# Design review: a minibinder for 2-hydroxychromene-2-carboxylate isomerase

The binder covers a patch of loops and helices on 2-hydroxychromene-2-carboxylate isomerase from Hyphomicrobiales. A hydrophobic loop runs through this surface, flanked by serines, basic side chains and a small acidic region. The 81-residue minibinder meets it with its first two helices.

Target sequence: MTKPIEFWFDFSSGYAFFAAARIEALAKRVERQVLWRPYMLGTAYQVTGARGLSSTPLKRDYARRDWARLARAEGLEFHLPKNHPLIALAATRAFYWIESQDAAAAPRFAQRVFAEYYGNGLDTSDIVAVSSLAPEFNATPEALVQGAQSPEIKAHTKSLAEGAIARGVFGSPFFFADDEPFWGWDRMGMMEDWLKKGGW

Starting binder: GLTPEQALRLVFERLHDQSGAAEDPERFVEDVKRIMEKFREALDKGADPEEIIRILREAAEGDDAIAALDPLLDEALEALR

Co-folded model of the target and the binder:
Amino acid sequence: MTKPIEFWFDFSSGYAFFAAARIEALAKRVERQVLWRPYMLGTAYQVTGARGLSSTPLKRDYARRDWARLARAEGLEFHLPKNHPLIALAATRAFYWIESQDAAAAPRFAQRVFAEYYGNGLDTSDIVAVSSLAPEFNATPEALVQGAQSPEIKAHTKSLAEGAIARGVFGSPFFFADDEPFWGWDRMGMMEDWLKKGGW
Amino acid sequence: GLTPEQALRLVFERLHDQSGAAEDPERFVEDVKRIMEKFREALDKGADPEEIIRILREAAEGDDAIAALDPLLDEALEALR
């Protein structure tokens, strides 16, 4: 069995939104599955001492300009929420609860969160707001709220993030392809070539 | 440089970056949201930067989940002087 491409990301990462739009098509071209892995990027920043693009002078303006031109080039709706970046803890936990109920539905749930956050300003920090997506996934909002806040899902979400950082994940989007790390939306083409050639 | 609103907004963006240090991430998220609401209310009333910072510190008083807020507010005050 081939290894899936691991796609580590924070929902509040603008570049992760654009990666999410491409990753399944890329994986299909190289006959791989995608393991979607949201995590709180702030956890990696505690290890690296880095700052997010939104909080970094000069880079903040560049990133907002770059995301806007990517959206035009890709034909995607992208509207940066007023209070971007939100702390997407609720959406992240909701993802892992959805995955625990139906693993095959999890990528679509993440895509719906991305679309609602960057399209309609979904409050990804608010579990009740996030639970409005539950009916699309054969669940009630109440079940999602309770499940995502369970000690089991909280522990699972935390353990995955800690494991990723121990493996060297430090950014978003961040990928593993046959255990080779690739950081950034702009490395997806190189990652595809890596998989086609079997490394180099 | 920065306007008072811009300087204080960077405080909240810096808190987002530091959310991974929180021992209680749920409380951290809730407290950041509550303090952000106080910020917006104070701006809407036309409070000056020092008054806004005092309001935010009072709102965060006794909040272990946002231990980093006071140093960031100190930096914002210095940047505005």

All structures and outcomes here are computational predictions that have not been tested experimentally. Each candidate is built on and compared with the reference, the best design up to that point. Mutations always refer to the binder.

## 1. Gly20Asn and Arg40Lys

Together, Gly20Asn and Arg40Lys are predicted to impair binding severely. In the starting design, Gly20 on helix 1 grazes target Gly42, Thr43 and Gln46, while binder Arg40 on helix 2 lies near the like charge of target Lys82. The candidate cannot be placed reliably on the target. Asparagine may crowd a space that suits glycine, but neither mutation is tested alone.

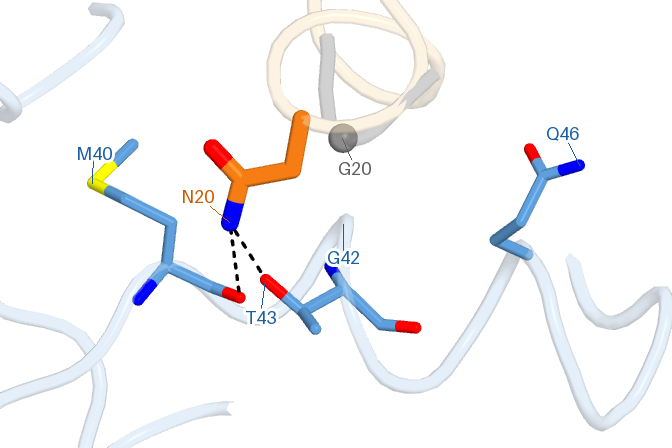
Gly20Asn near target Gly42, Thr43 and Gln46, with the old side chain in gray, the new one in orange and target residues in blue. Each close-up shows one of several predicted models, with close polar atoms joined by dashes; a bond that most other predictions lack is treated as absent in the text.

## 2. Glu13Leu and Val29Ala

The candidate with Glu13Leu and Val29Ala is a far poorer predicted binder. In the reference, Glu13 on helix 1 forms a salt bridge with target Arg60 and rests against Ser54, Ser55 and Pro85. Binder Val29 on helix 2 covers target Ile87 and Leu89. No dependable binding mode remains, plausibly because a charge pair and hydrophobic bulk disappear together.

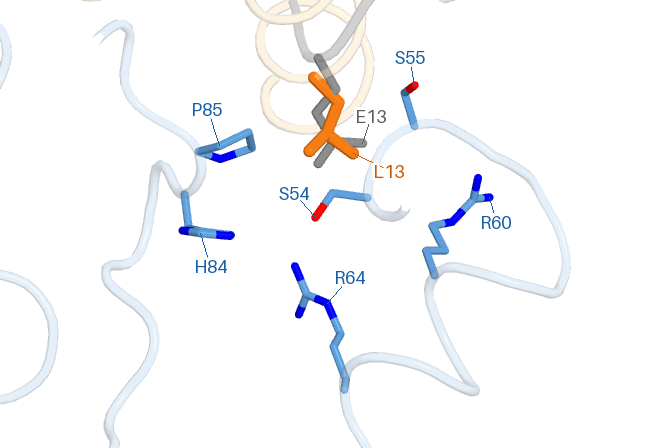
Glu13Leu with target Ser54, Ser55, Arg60, Arg64 and Pro85.

## 3. Met36Arg

Met36Arg is predicted to improve binding and becomes part of the reference. Both side chains reach from helix 2 to target Asn83, and binder Asp17 gains a backbone hydrogen bond to target Gln46. Arginine may suit this polar stretch of loop better than methionine, though the direct contact does not explain the gain.

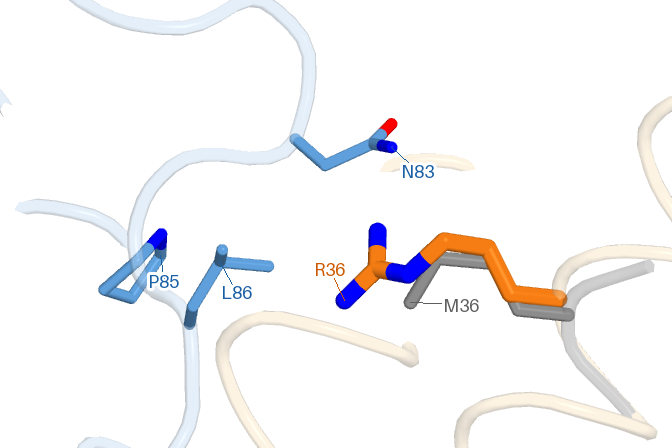
Met36Arg beside target Asn83, Pro85 and Leu86.

## 4. Glu26Asp

Predicted affinity is higher with Glu26Asp, which is carried forward. Either acid on helix 2 forms salt bridges with target Arg93 and Lys154. Elsewhere, binder Glu13 gains a bridge to target Arg64, while binder Lys33 loses its bridge to target Asp123. The shorter side chain may hold the same partners with less flexibility to give up.

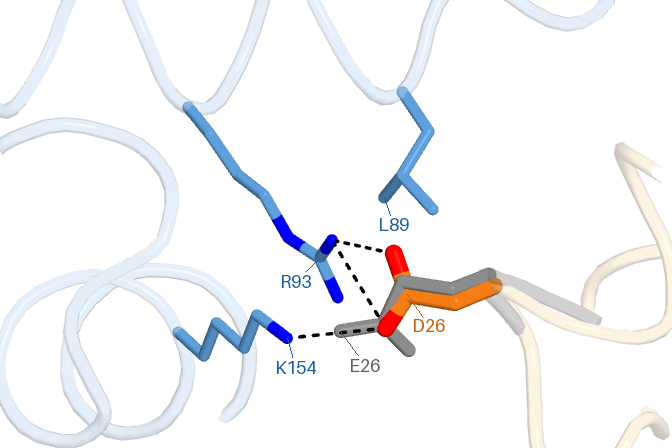
Glu26Asp with target Leu89, Arg93 and Lys154.

## 5. Asp17Asn and Arg36Gln

Combining Asp17Asn with Arg36Gln is expected to reduce affinity sharply. Asp17 on helix 1 lies against target Tyr45 and Arg51 and hydrogen bonds to Ser55 and the Gly52 backbone. Asparagine keeps the Tyr45 and Ser55 contacts but loses those with Arg51 and Gly52. Binder Gln36 only brushes target Asn83. Each mutation removes a charge, and either could contribute.

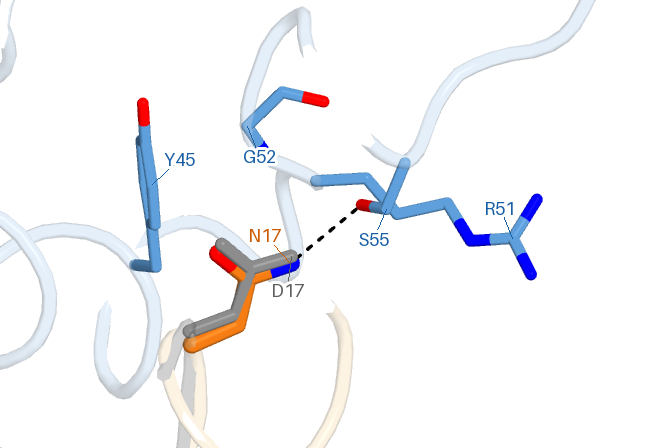
Asp17Asn among target Tyr45, Arg51, Gly52 and Ser55.

## 6. Val29Lys and Val32Ile

With Val29Lys and Val32Ile, the design is predicted to bind much worse. Both helix 2 valines contact target Ile87 in the reference, and Val29 also meets target Leu89. The candidate's position on the target is uncertain. Burying a charged lysine against hydrophobic residues is a likely cause, although the larger isoleucine could also interfere.

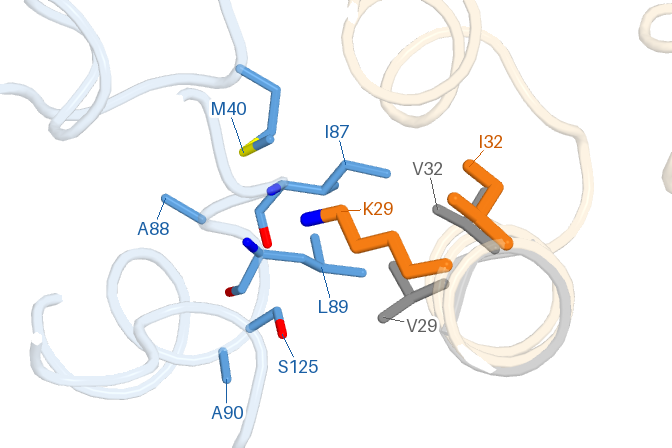
Val29Lys and Val32Ile, overlaid on the reference pose, near target Met40, Ile87 and Leu89.

## 7. Pro25Leu and Lys33Arg

Pro25Leu and Lys33Arg give a better predicted binder, and both join the reference. On helix 2, Leu25 settles against target Leu89, which proline only skims. Binder Arg33 replaces a loosely engaged lysine, lying along target Ser125 and forming a salt bridge with Asp126. Binder Arg36 also gains contact with target Leu86 and a hydrogen bond to the Asn83 backbone, while binder His16 loses its bond to the Leu86 backbone. Either added hydrophobic contact or better charge pairing could account for the gain.

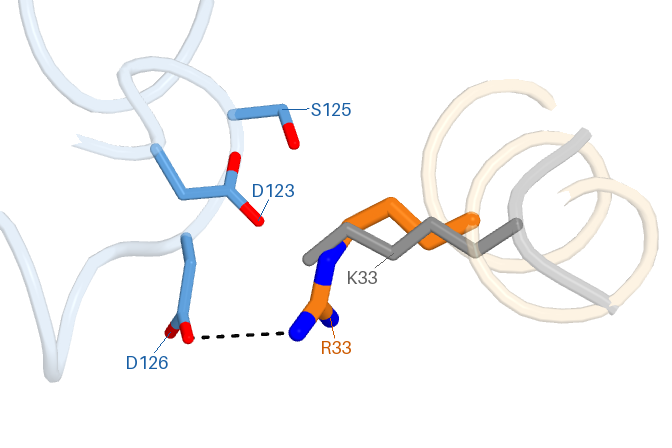
Lys33Arg with target Asp123, Ser125 and Asp126.

## 8. Val11Leu

Val11Leu is predicted to impair binding. Neither residue at this helix 1 position touches the target consistently, and a new contact between binder His16 and target Ser12 does not explain the loss. The larger side chain might disturb the binder's own packing.

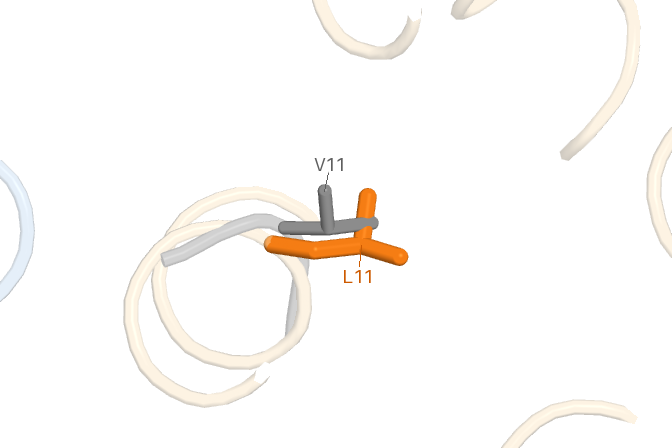
Val11Leu, with no target residue close enough to be drawn.

## 9. Ser19Val and Arg33Asn

Predicted affinity is about the same with Ser19Val and Arg33Asn, so the reference stands. On helix 1, Ser19 contacts target Ile87, whereas valine meets Met40 and Gly42. Binder Asn33 hydrogen bonds to target Ser125 but gives up the Asp126 salt bridge. Binder His16 regains its bond to the target Leu86 backbone. Gains and losses may cancel.

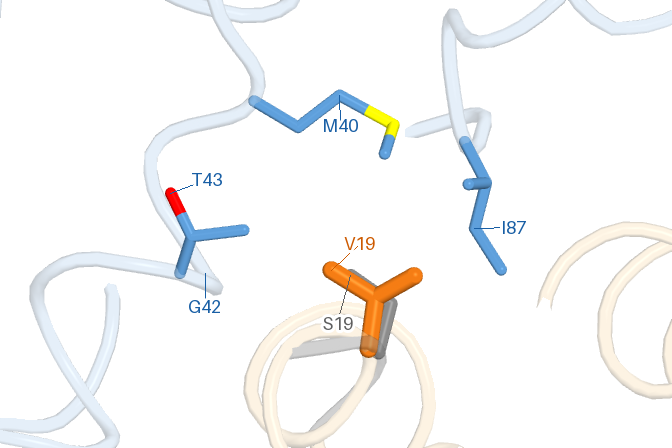
Ser19Val near target Met40, Gly42, Thr43 and Ile87.

## 10. His16Gln and Arg33Lys

The pairing of His16Gln and Arg33Lys is expected to reduce affinity. His16 on helix 1 sits against target Pro85 and Ile87. Glutamine keeps the Ile87 contact but trades packing against Pro85 for a hydrogen bond to its backbone. Binder Lys33 scarcely reaches the target's acidic loop, and binder Ser19 and Arg36 also lose contacts. Looser packing at either mutated site could be responsible.

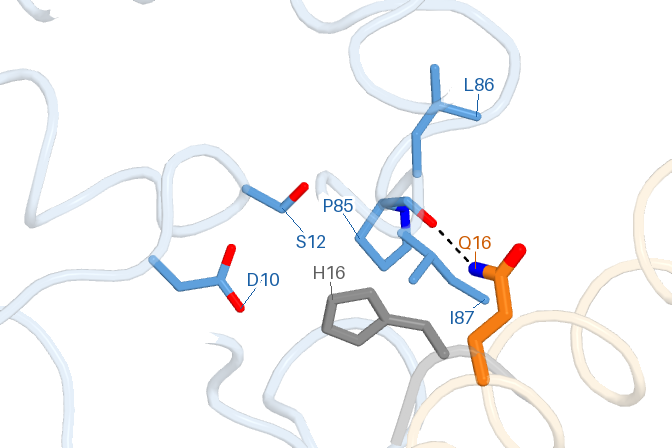
His16Gln with target Ser12, Pro85, Leu86 and Ile87.

## 11. His16Leu and Asp26Glu

Predicted affinity is far lower with His16Leu and Asp26Glu. Leucine still contacts target Pro85 and Ile87, and glutamate still bridges to target Arg93 and Lys154. However, binder Ser19 and Val32 lose contact with target Ile87, and binder Arg36 with target Leu86, suggesting a poorer fit over the loop. Reversing the mutation from candidate 4 probably contributes, but leucine's share is unknown.

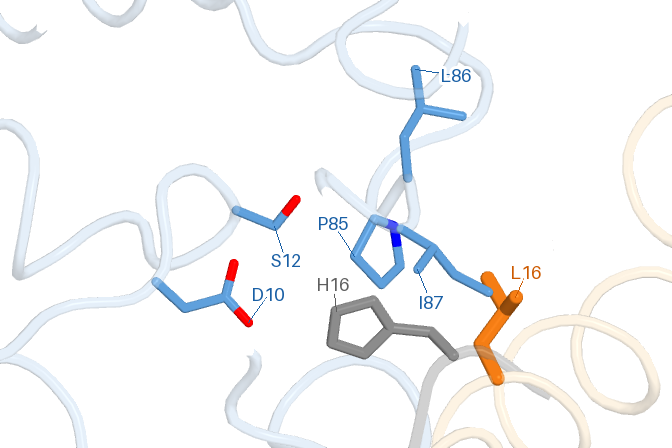
His16Leu beside target Ser12, Pro85, Leu86 and Ile87.

## 12. Arg14Gln

Arg14Gln leaves predicted binding essentially unchanged and is not kept. Arg14 on helix 1 leans on target Arg51 and Ser55, whereas glutamine hardly reaches them. Relief of repulsion between the arginines may balance the lost packing.

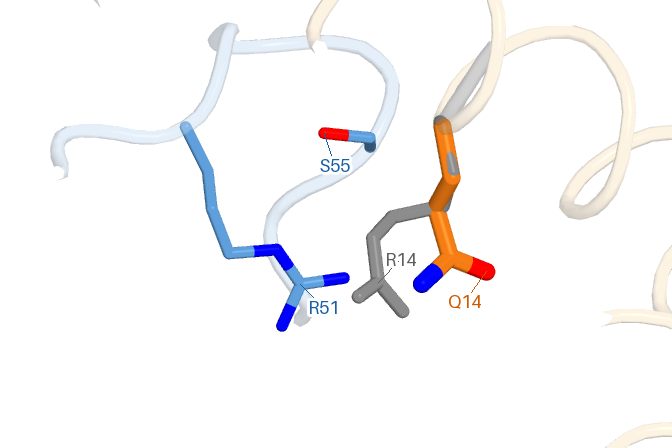
Arg14Gln with target Arg51 and Ser55.

## 13. Asp17Leu

Asp17Leu makes a much poorer predicted binder. Leucine fits against target Tyr45, Arg51 and Gly52, but its side chain cannot make aspartate's hydrogen bonds to Gly52 and Ser55. Other helix 1 contacts also disappear, including the bridge from binder Glu13 to target Arg60. This single mutation suggests that the site needs polar partners, and candidate 5 is consistent with a role for the negative charge too.

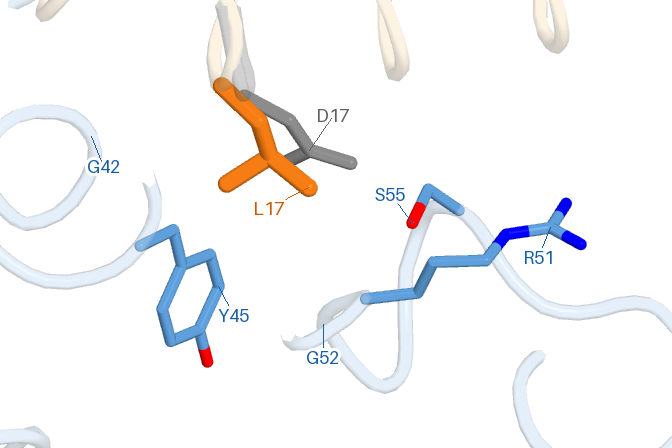
Asp17Leu among target Tyr45, Arg51, Gly52 and Ser55.

## 14. Arg33Asn

With Arg33Asn alone, the design is predicted to bind worse. As in candidate 9, a hydrogen bond to target Ser125 replaces the Asp126 salt bridge, and binder Arg36 loses its hold on target Leu86 and the Asn83 backbone. A short, neutral side chain appears less suited to this acidic loop. The comparison also suggests that Ser19Val offsets the loss in candidate 9.

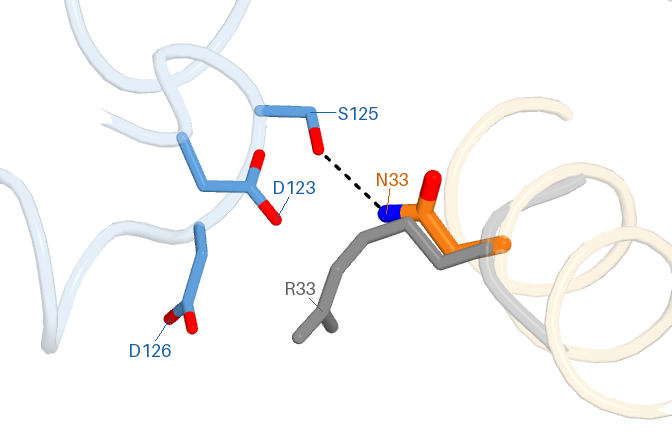
Arg33Asn with target Asp123, Ser125 and Asp126.

## 15. Leu10Arg and Phe28Tyr

Leu10Arg and Phe28Tyr are together expected to enhance affinity, and both are kept. On helix 1, Leu10 contacts target Ser55, whereas arginine lies against target Arg60 despite their like charges. On helix 2, Tyr28 preserves phenylalanine's contact with target Ile87. Binder Arg9 gains a hydrogen bond to target Asn83, while binder Arg36 loses its Asn83 backbone bond and Leu86 contact. These changes do not clearly explain the gain, and neither mutation can be credited alone.

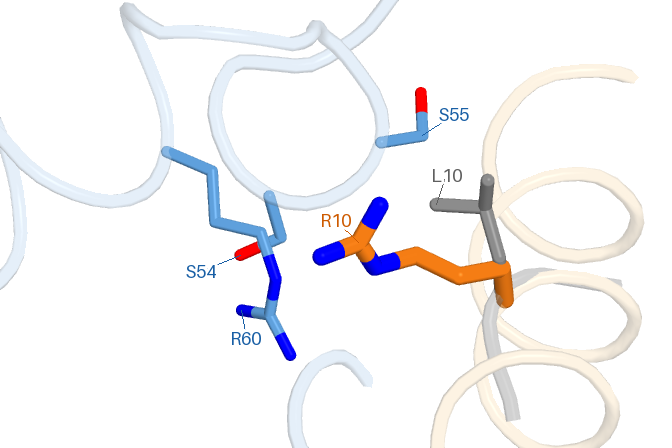
Leu10Arg near target Ser54, Ser55 and Arg60.

## What this target wants from a binder

Candidate 15 is the best design overall and is predicted to bind far better than the start, with a confidently modelled interface. It carries Leu10Arg, Pro25Leu, Glu26Asp, Phe28Tyr, Lys33Arg and Met36Arg.

Final binder: GLTPEQALRRVFERLHDQSGAAEDLDRYVEDVRRIREKFREALDKGADPEEIIRILREAAEGDDAIAALDPLLDEALEALR

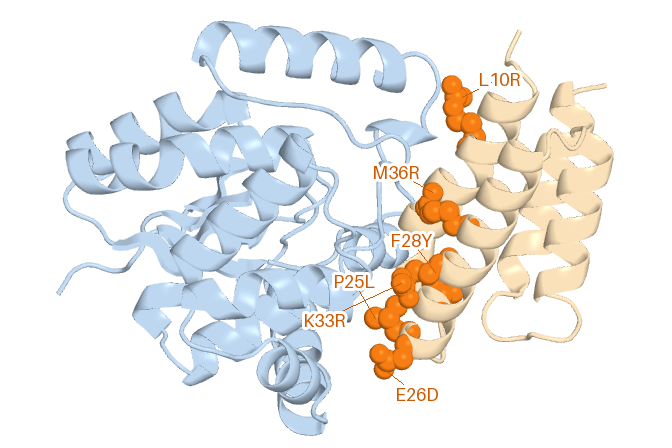
The final complex, with the target in pale blue, the binder in pale orange and side chains that differ from the start as orange spheres.

On helix 1, the predictions favor Asp17 for hydrogen bonding to target Gly52 and Ser55. They also support keeping binder Glu13 opposite target Arg60 and binder His16 against target Pro85 and Ile87, although that evidence comes from paired mutations. Binder position 14 tolerates glutamine, and valine at 19 merits a separate test.

On helix 2, they favor hydrophobic cover for target Ile87 and Leu89, supplied here by binder Leu25, Tyr28, Val29 and Val32. Charged binder residues flank this patch: aspartate at 26 for target Arg93 and Lys154, arginine at 33 for target Asp123 and Asp126, and arginine at 36 beside target Asn83.

The predictions argue against leucine at binder positions 11 and 17 and against asparagine alone at 33. Paired mutations also suggest avoiding a larger residue at 20 and a smaller or charged one at 29.